Target, an archaeal PRC-barrel domain-containing protein: MASFSSEIIGRDVVDLEGAMFGVVTDLRLTPTTGVLTHVLVQHTPEIDPERLPWSTRNGIVEVPVSEVDRIANFVHLRR

Starting nanobody: QLQLQESGPGLVKPSETLSLTCTVSGGSVSDSDYDWGWIRQPPGKGLEWIGHIDHSGRTKYNPSLENRVTISVDTSKNQFSLKLSSVTAADTAVYYCARRRVYIRSFLNAKYRGQGTLVTVSS

Structure prediction before any mutation:
């Protein structure tokens, strides 16, 4: 099922425990194929980016799409 | 499914060592995604973080308590423990063990913690 990026950008992100992780700021695709690779997330102050398994720059976490469990009212992370 | 259960004496004499064990079921103390910690709530006061231990055995303690605190893990029993030495009446509190995801800064809002056990320091 397809959706518009405008419906996902701005959506809250929660971790496996349901804790607030951040807000979607952008989506990353491979330009030649159009395949979504990452969800870019502005993390909350409660998150220590040095302890994340994913790259972070200026508070923006690059979450691989493989780490997204489902997208509903929230973007739910697998971990 | 994950369950944390505190155990240990409910009464400790002043100057002695408070010793508690947390038994973990439905998860593993060796899981590198989590830290395992102790918090307490003295009567009529807020929650206080005591310290935590990670999967590799590295510890971090509240500076106000660090001279008296030891936290250790026993992977064979899937347990971690707290020893607090030289206790006084000020150490009377409900003690909780808790699990925190490694990237979350605070234990005080940990979703997974035990029911708590009251430890009274009294002559």
């Amino acid at each position: 099922m397809a959706s518009f990026s405008s419906e996902i950008i701005g959506r809250d992100v929660v971790d496996l425990e349901g804790a607030m992780f951040g807000v979607v700021t952008d989506l990353r695709l491979t330009p030649t194929t159009g395949v979504l690779t990452h969800v870019l997330v502005q993390h909350t102050p409660e998150i220590d980016p040095e302890r994340l398994p994913w790259s972070t720059r200026n508070g923006i976490v690059e979450v691989p799409v493989s780490e997204v469990d489902r997208i509903a009212n929230f973007v739910h992370l697998r971990r | 499914q994950l369950q944390l259960q505190e155990s240990g004496p409910g009464l400790v004499k002043p100057s002695e060592t408070l010793s508690l064990t947390c038994t973990v079921s439905g998860g593993s103390v060796s899981d590198s995604d989590y830290d395992w910690g102790w918090i307490r709530q003295p009567p009529g006061k807020g929650l206080e973080w005591i310290g935590h231990i990670d999967h590799s055995g590295r510890t971090k303690y509240n500076p106000s308590l660090e001279n008296r605190v030891t936290i250790s893990v026993d992977t064979s029993k899937n347990q971690f423990s707290l020893k607090l030495s030289s206790v006084t009446a000020a150490d009377t509190a409900v003690y909780y063990c808790a699990r925190r995801r490694v990237y979350i800064r605070s234990f005080l809002n940990a979703k997974y913690r035990g029911q708590g056990t009251l430890v009274t320091v009294s002559s």

The site was mostly loop: the target's acidic Asp15 and Glu17, a stretch from Pro45 to Pro53 including helical Arg51, and nearby Phe21 and Arg79. The nanobody met it mainly through CDR3. Numbering is sequential along each chain, not Kabat or IMGT.

All structures and effects here were computed, not measured. Each design was built on the best so far, the baseline, and its changes were kept only if it did better.

What Y34F with R105G did, basically, was sharply reduce predicted binding. The binder's Tyr34 in CDR1 had only grazed the target's Glu17, whereas Arg105 in CDR3 had lain along target residues Glu46 to Asp48, hydrogen-bonding to the backbone of Pro45 and Ile47. The variant could not be placed reliably, so blaming the missing arginine is an inference.

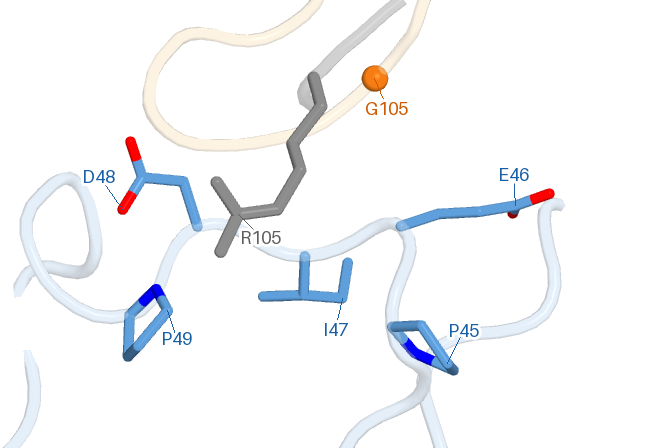
R105G overlaid on the earlier pose beside target Pro45 to Pro49, with the old side chain gray, the new orange and the target blue. The close-ups each come from a single predicted structure, whose polar contacts are dashed; only those that persist from model to model count as bonds in the text.

The Y34D plus R105H variant looked like a far worse binder than the baseline in the prediction. No dependable complex emerged. Histidine is shorter than arginine and mostly neutral, and Asp34 may have brought negative charge near the target's Glu17, so either could have hurt.

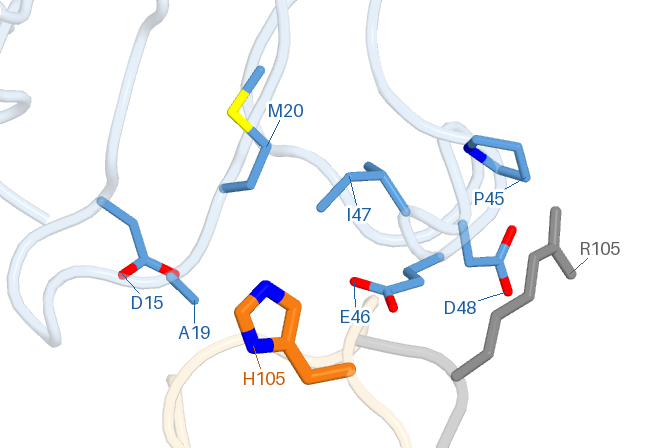
R105H overlaid on the earlier pose, with target Asp15 and Pro45 to Asp48.

When D31S and I104T were introduced into the baseline, modelled binding was weakened. Position 31 in CDR1 had no stable contact either way. In CDR3, Ile104 had brushed the target's Glu46 and Ile47, while threonine brushed only Glu46, and the binder's Val102 stopped resting against target Arg51. These small differences did not clearly explain the drop.

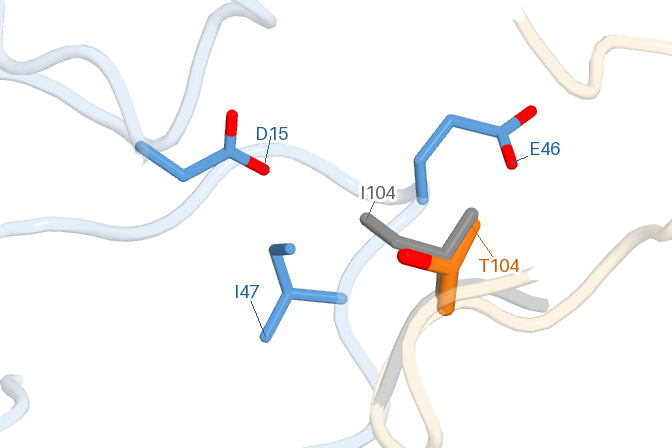
I104T near target Asp15, Glu46 and Ile47.

R101L basically left predicted binding as it was. This CDR3 arginine had leaned on the target's Glu17, and leucine covered Asp15 and Leu16 too. The binder's Tyr103 reached target Arg79 but lost its hydrogen bond to Asp15, and Val102 lost its packing against target Arg51, so gains and losses perhaps cancelled.

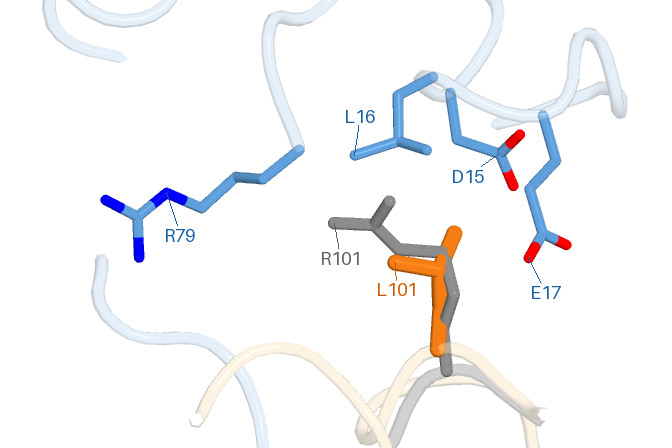
R101L with target Asp15, Leu16, Glu17 and Arg79.

The V102A plus Y103W design looked like a better binder in the model, and became the baseline. Alanine kept the backbone hydrogen bond to the target's Arg51. Tryptophan gave up tyrosine's contacts with target Asp15 and Phe21, held on to Ile47, Asp48, Arg51 and Leu52, and added Pro53 and Arg79. Its broader ring plausibly suited this largely nonpolar patch, though this design alone could not separate the two changes.

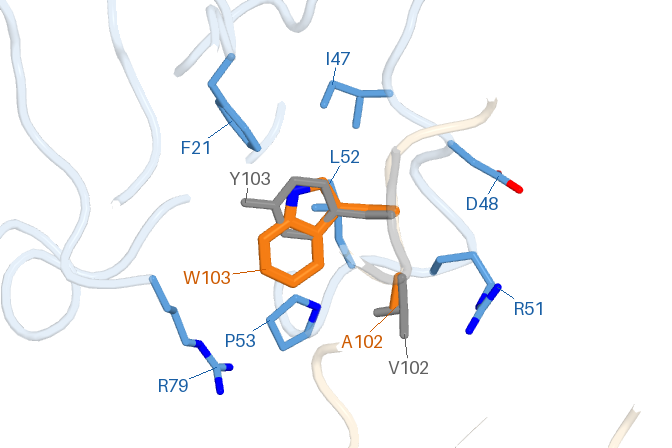
V102A and Y103W among target Phe21, Ile47, Arg51, Leu52, Pro53 and Arg79.

When D33W and R105H went into the baseline, predicted binding was greatly weakened. Asp33 in CDR1 had formed a salt bridge with the target's Arg79, and Arg105 had gripped the target loop around Glu46. With no trustworthy placement for the variant, either loss could have been responsible.

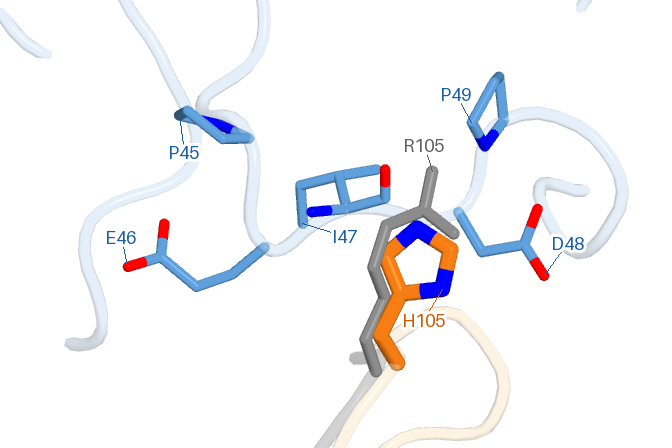
R105H beside target Pro45 to Pro49.

What D54P did was reduce computed binding. This CDR2 aspartate had lightly touched the target's Arg51, and proline made no lasting contact. Elsewhere, binder Arg101 left target Leu16, although Tyr34 and Trp103 gained contacts. Losing a negative charge near Arg51 or constraining CDR2 may have outweighed those gains.

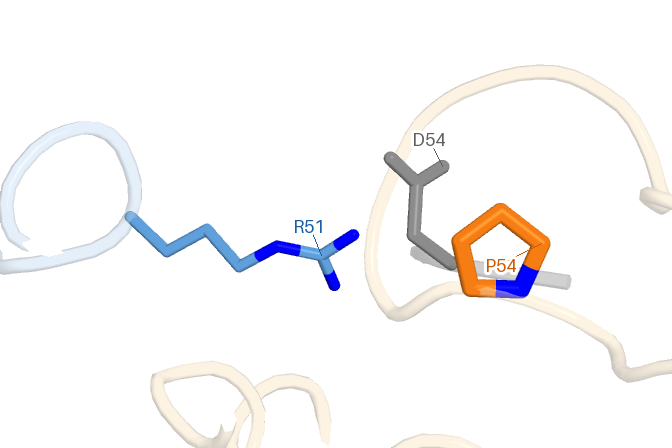
D54P near target Arg51.

The D33Q plus R105E variant was predicted to be a far worse binder. Gln33 still touched the target's Arg79, but without a salt bridge. Glu105 kept the main-chain hydrogen bond to target Glu46, lost the bonds to Pro45 and Ile47, and put its negative charge beside Asp48. Both changes probably spoiled the charge match.

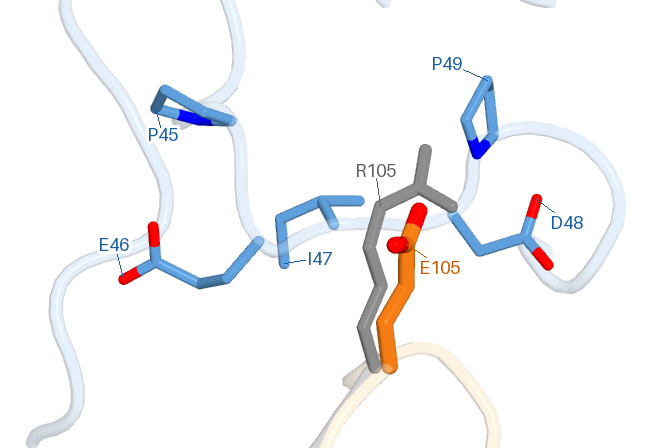
R105E beside target Pro45 to Pro49.

When A102W and W103I were introduced, modelled binding fell steeply. No convincing bound arrangement was found. Ala102 had contacted the target's Arg51 only through a backbone hydrogen bond, so a bulky ring may not have fitted there, and isoleucine probably could not cover the surface that Trp103 had.

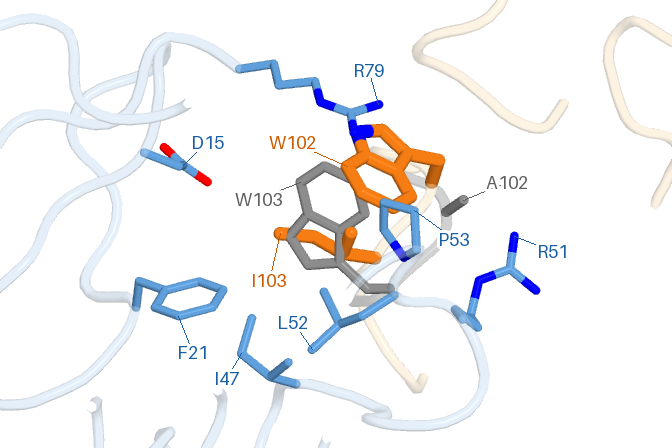
A102W and W103I with target Ile47, Arg51, Leu52 and Pro53.

What R101F did, basically, was boost predicted binding, and it was carried forward. In this baseline, Arg101 had made a salt bridge to the target's Asp15 and a hydrogen bond to the Arg79 backbone. Phenylalanine instead lay against Asp15, Glu17 and Arg79. Since leucine had made no difference earlier, the flat ring seemed a likelier explanation than removal of the charge.

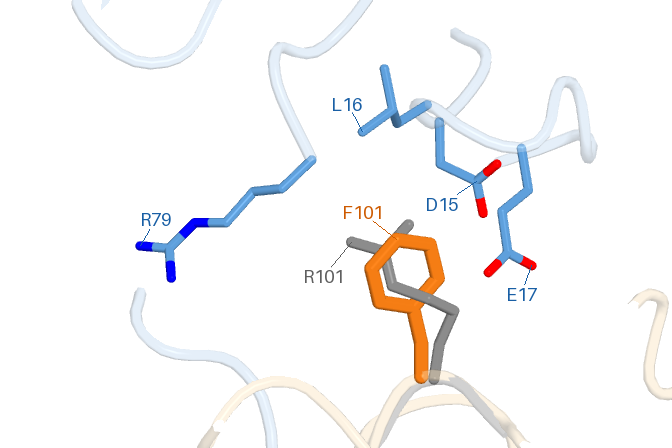
R101F with target Asp15, Leu16, Glu17 and Arg79.

The W103Y plus R105W design looked, as modelled, like a much worse binder. Its position on the target was uncertain. It shrank the ring that had covered target Leu52 and Pro53, and put a rigid, neutral side chain where arginine had followed the acidic loop, so both changes were suspects.

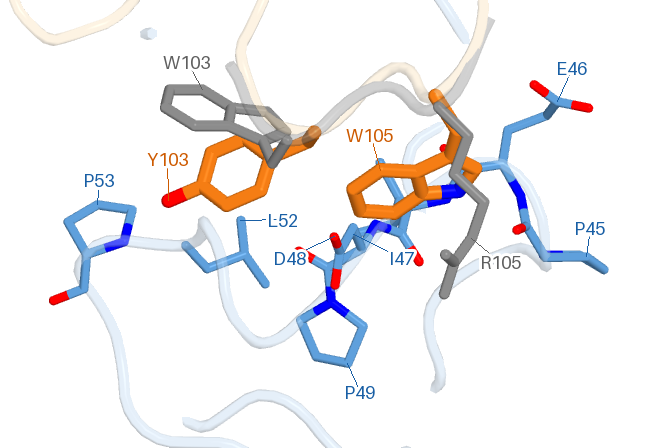
W103Y and R105W overlaid on the earlier pose, with target Pro45 to Pro49, Leu52 and Pro53.

When R100S and Y112K were introduced into CDR3, predicted binding improved, and both joined the baseline. Arg100 had sat near the target's Arg51, so serine, which made no steady contact, presumably relieved a repulsion. Lys112 only skimmed target Glu17, where tyrosine had packed, but offered a complementary charge. The binder's Asn109 also gained a hydrogen bond to target Glu46. Neither change was tested alone.

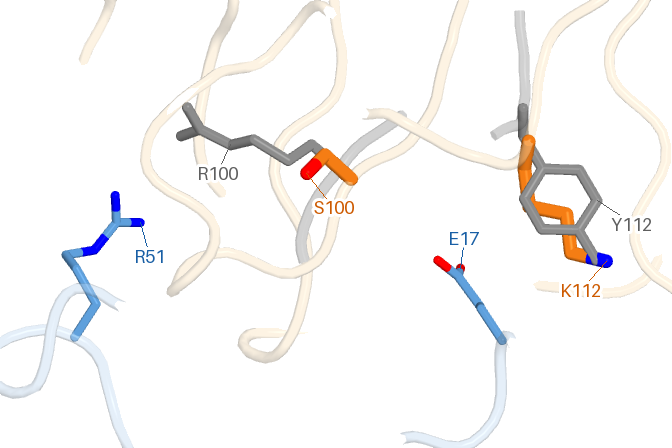
R100S and Y112K with target Glu17 and Arg51.

What F101L with W103Y did was cut expected binding heavily. Leucine stayed against the target's Asp15 and Glu17 but lost Arg79. Tyrosine picked up target Phe21 and Arg79 but no longer reached Pro53. The new contacts apparently did not make up for two smaller side chains.

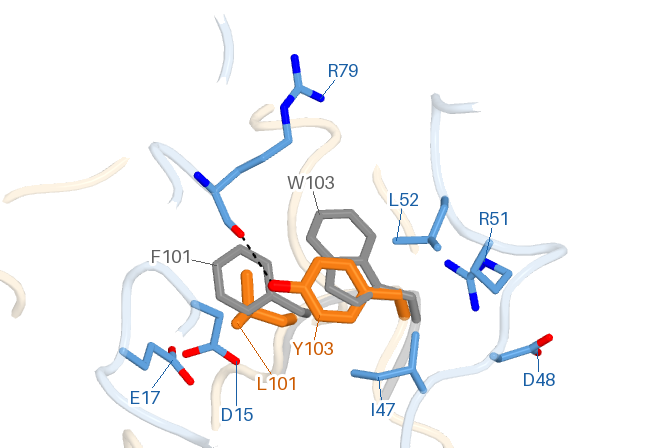
F101L and W103Y with target Asp15, Glu17, Ile47, Leu52 and Arg79.

The D33Y plus S106N variant came out as a worse predicted binder than the baseline. Tyr33 traded the salt bridge with the target's Arg79 for packing against Arg79 and Pro53, while Asn106 in CDR3 lost serine's glancing contact with target Glu46. The broken charge pair seemed the likelier cost.

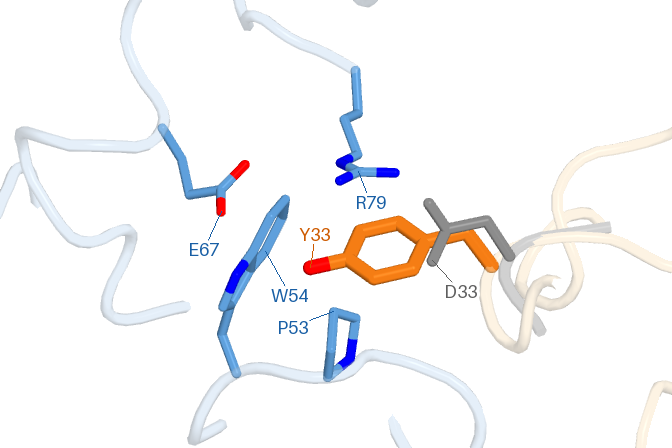
D33Y near target Pro53, Trp54, Glu67 and Arg79.

When F101H and N109Y were put into the baseline, computed binding was weakened. Histidine gained a hydrogen bond to the target's Arg79 backbone but left Glu17, and Tyr109 rested on target Glu46 without asparagine's hydrogen bond. Either loss might have outweighed the extra packing by the binder's Asp33 and Trp103.

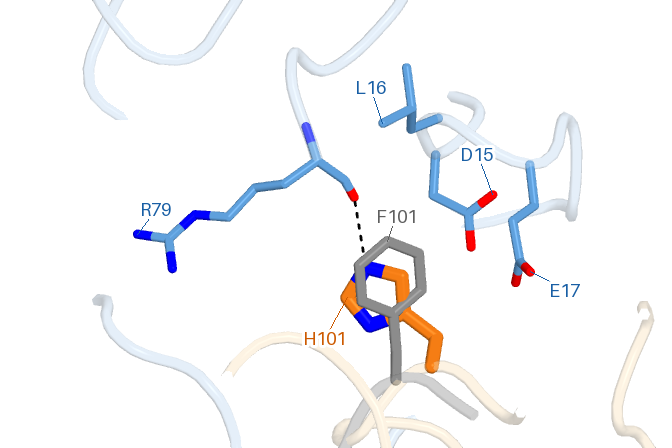
F101H with target Asp15, Leu16, Glu17 and Arg79.

What W103Y did on its own was greatly reduce predicted binding. Tyrosine hydrogen-bonded to the target's Asp15 and the Arg79 backbone and touched Phe21, but lost Pro53. This isolated the value of tryptophan, and suggested that broad nonpolar coverage counted for more here than added hydrogen bonds.

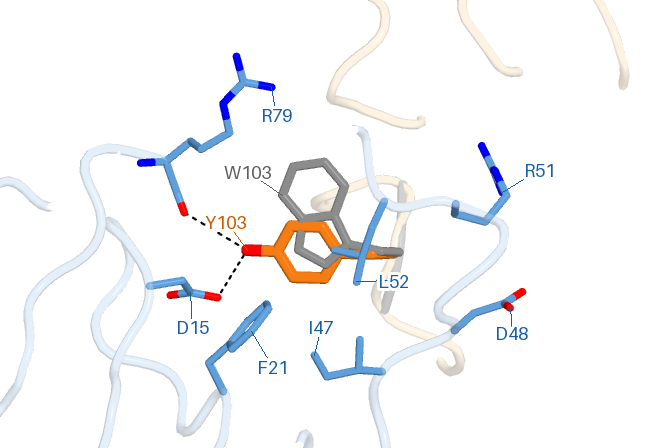
W103Y among target Asp15, Phe21, Ile47, Arg51, Leu52 and Arg79.

The best design carried R100S, R101F, V102A, Y103W and Y112K, and was predicted to bind far better than the starting nanobody, with a confidently modelled interface.

Its sequence: QLQLQESGPGLVKPSETLSLTCTVSGGSVSDSDYDWGWIRQPPGKGLEWIGHIDHSGRTKYNPSLENRVTISVDTSKNQFSLKLSSVTAADTAVYYCARSFAWIRSFLNAKKRGQGTLVTVSS

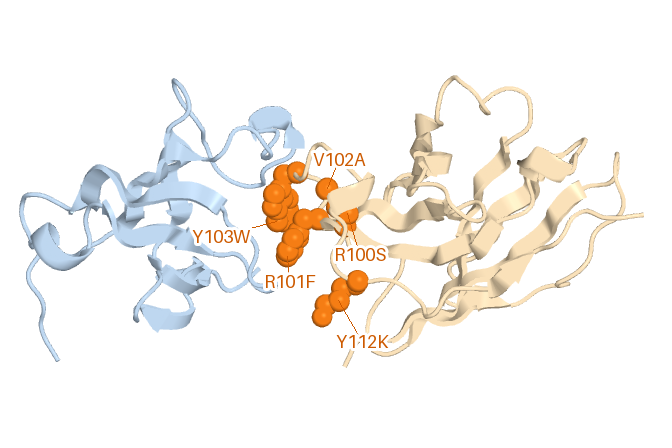
The whole final complex, with the target pale blue, the binder pale orange and the changed side chains as orange spheres.

For this target, the predictions favored a CDR3 with tryptophan at 103, covering the target's Ile47, Arg51, Leu52 and Pro53, and phenylalanine at 101, against Asp15, Glu17 and Arg79. Single changes supported both. They also favored keeping Arg105 along the target's acidic loop: every design that replaced it fared far worse, though each carried a second change.

Around that core, binder Asp33, Asp35 and Arg99 formed salt bridges with target Arg79, Arg51 and Glu17 respectively, and binder Asn109 hydrogen-bonded to Glu46. Small residues at binder positions 100 and 102 and lysine at 112 were favored only as parts of paired changes. The things to avoid in the binder were a smaller side chain at 103, proline at 54 and, more tentatively, losing the acid at 33 or placing like charges beside the target's Asp48 or Arg51.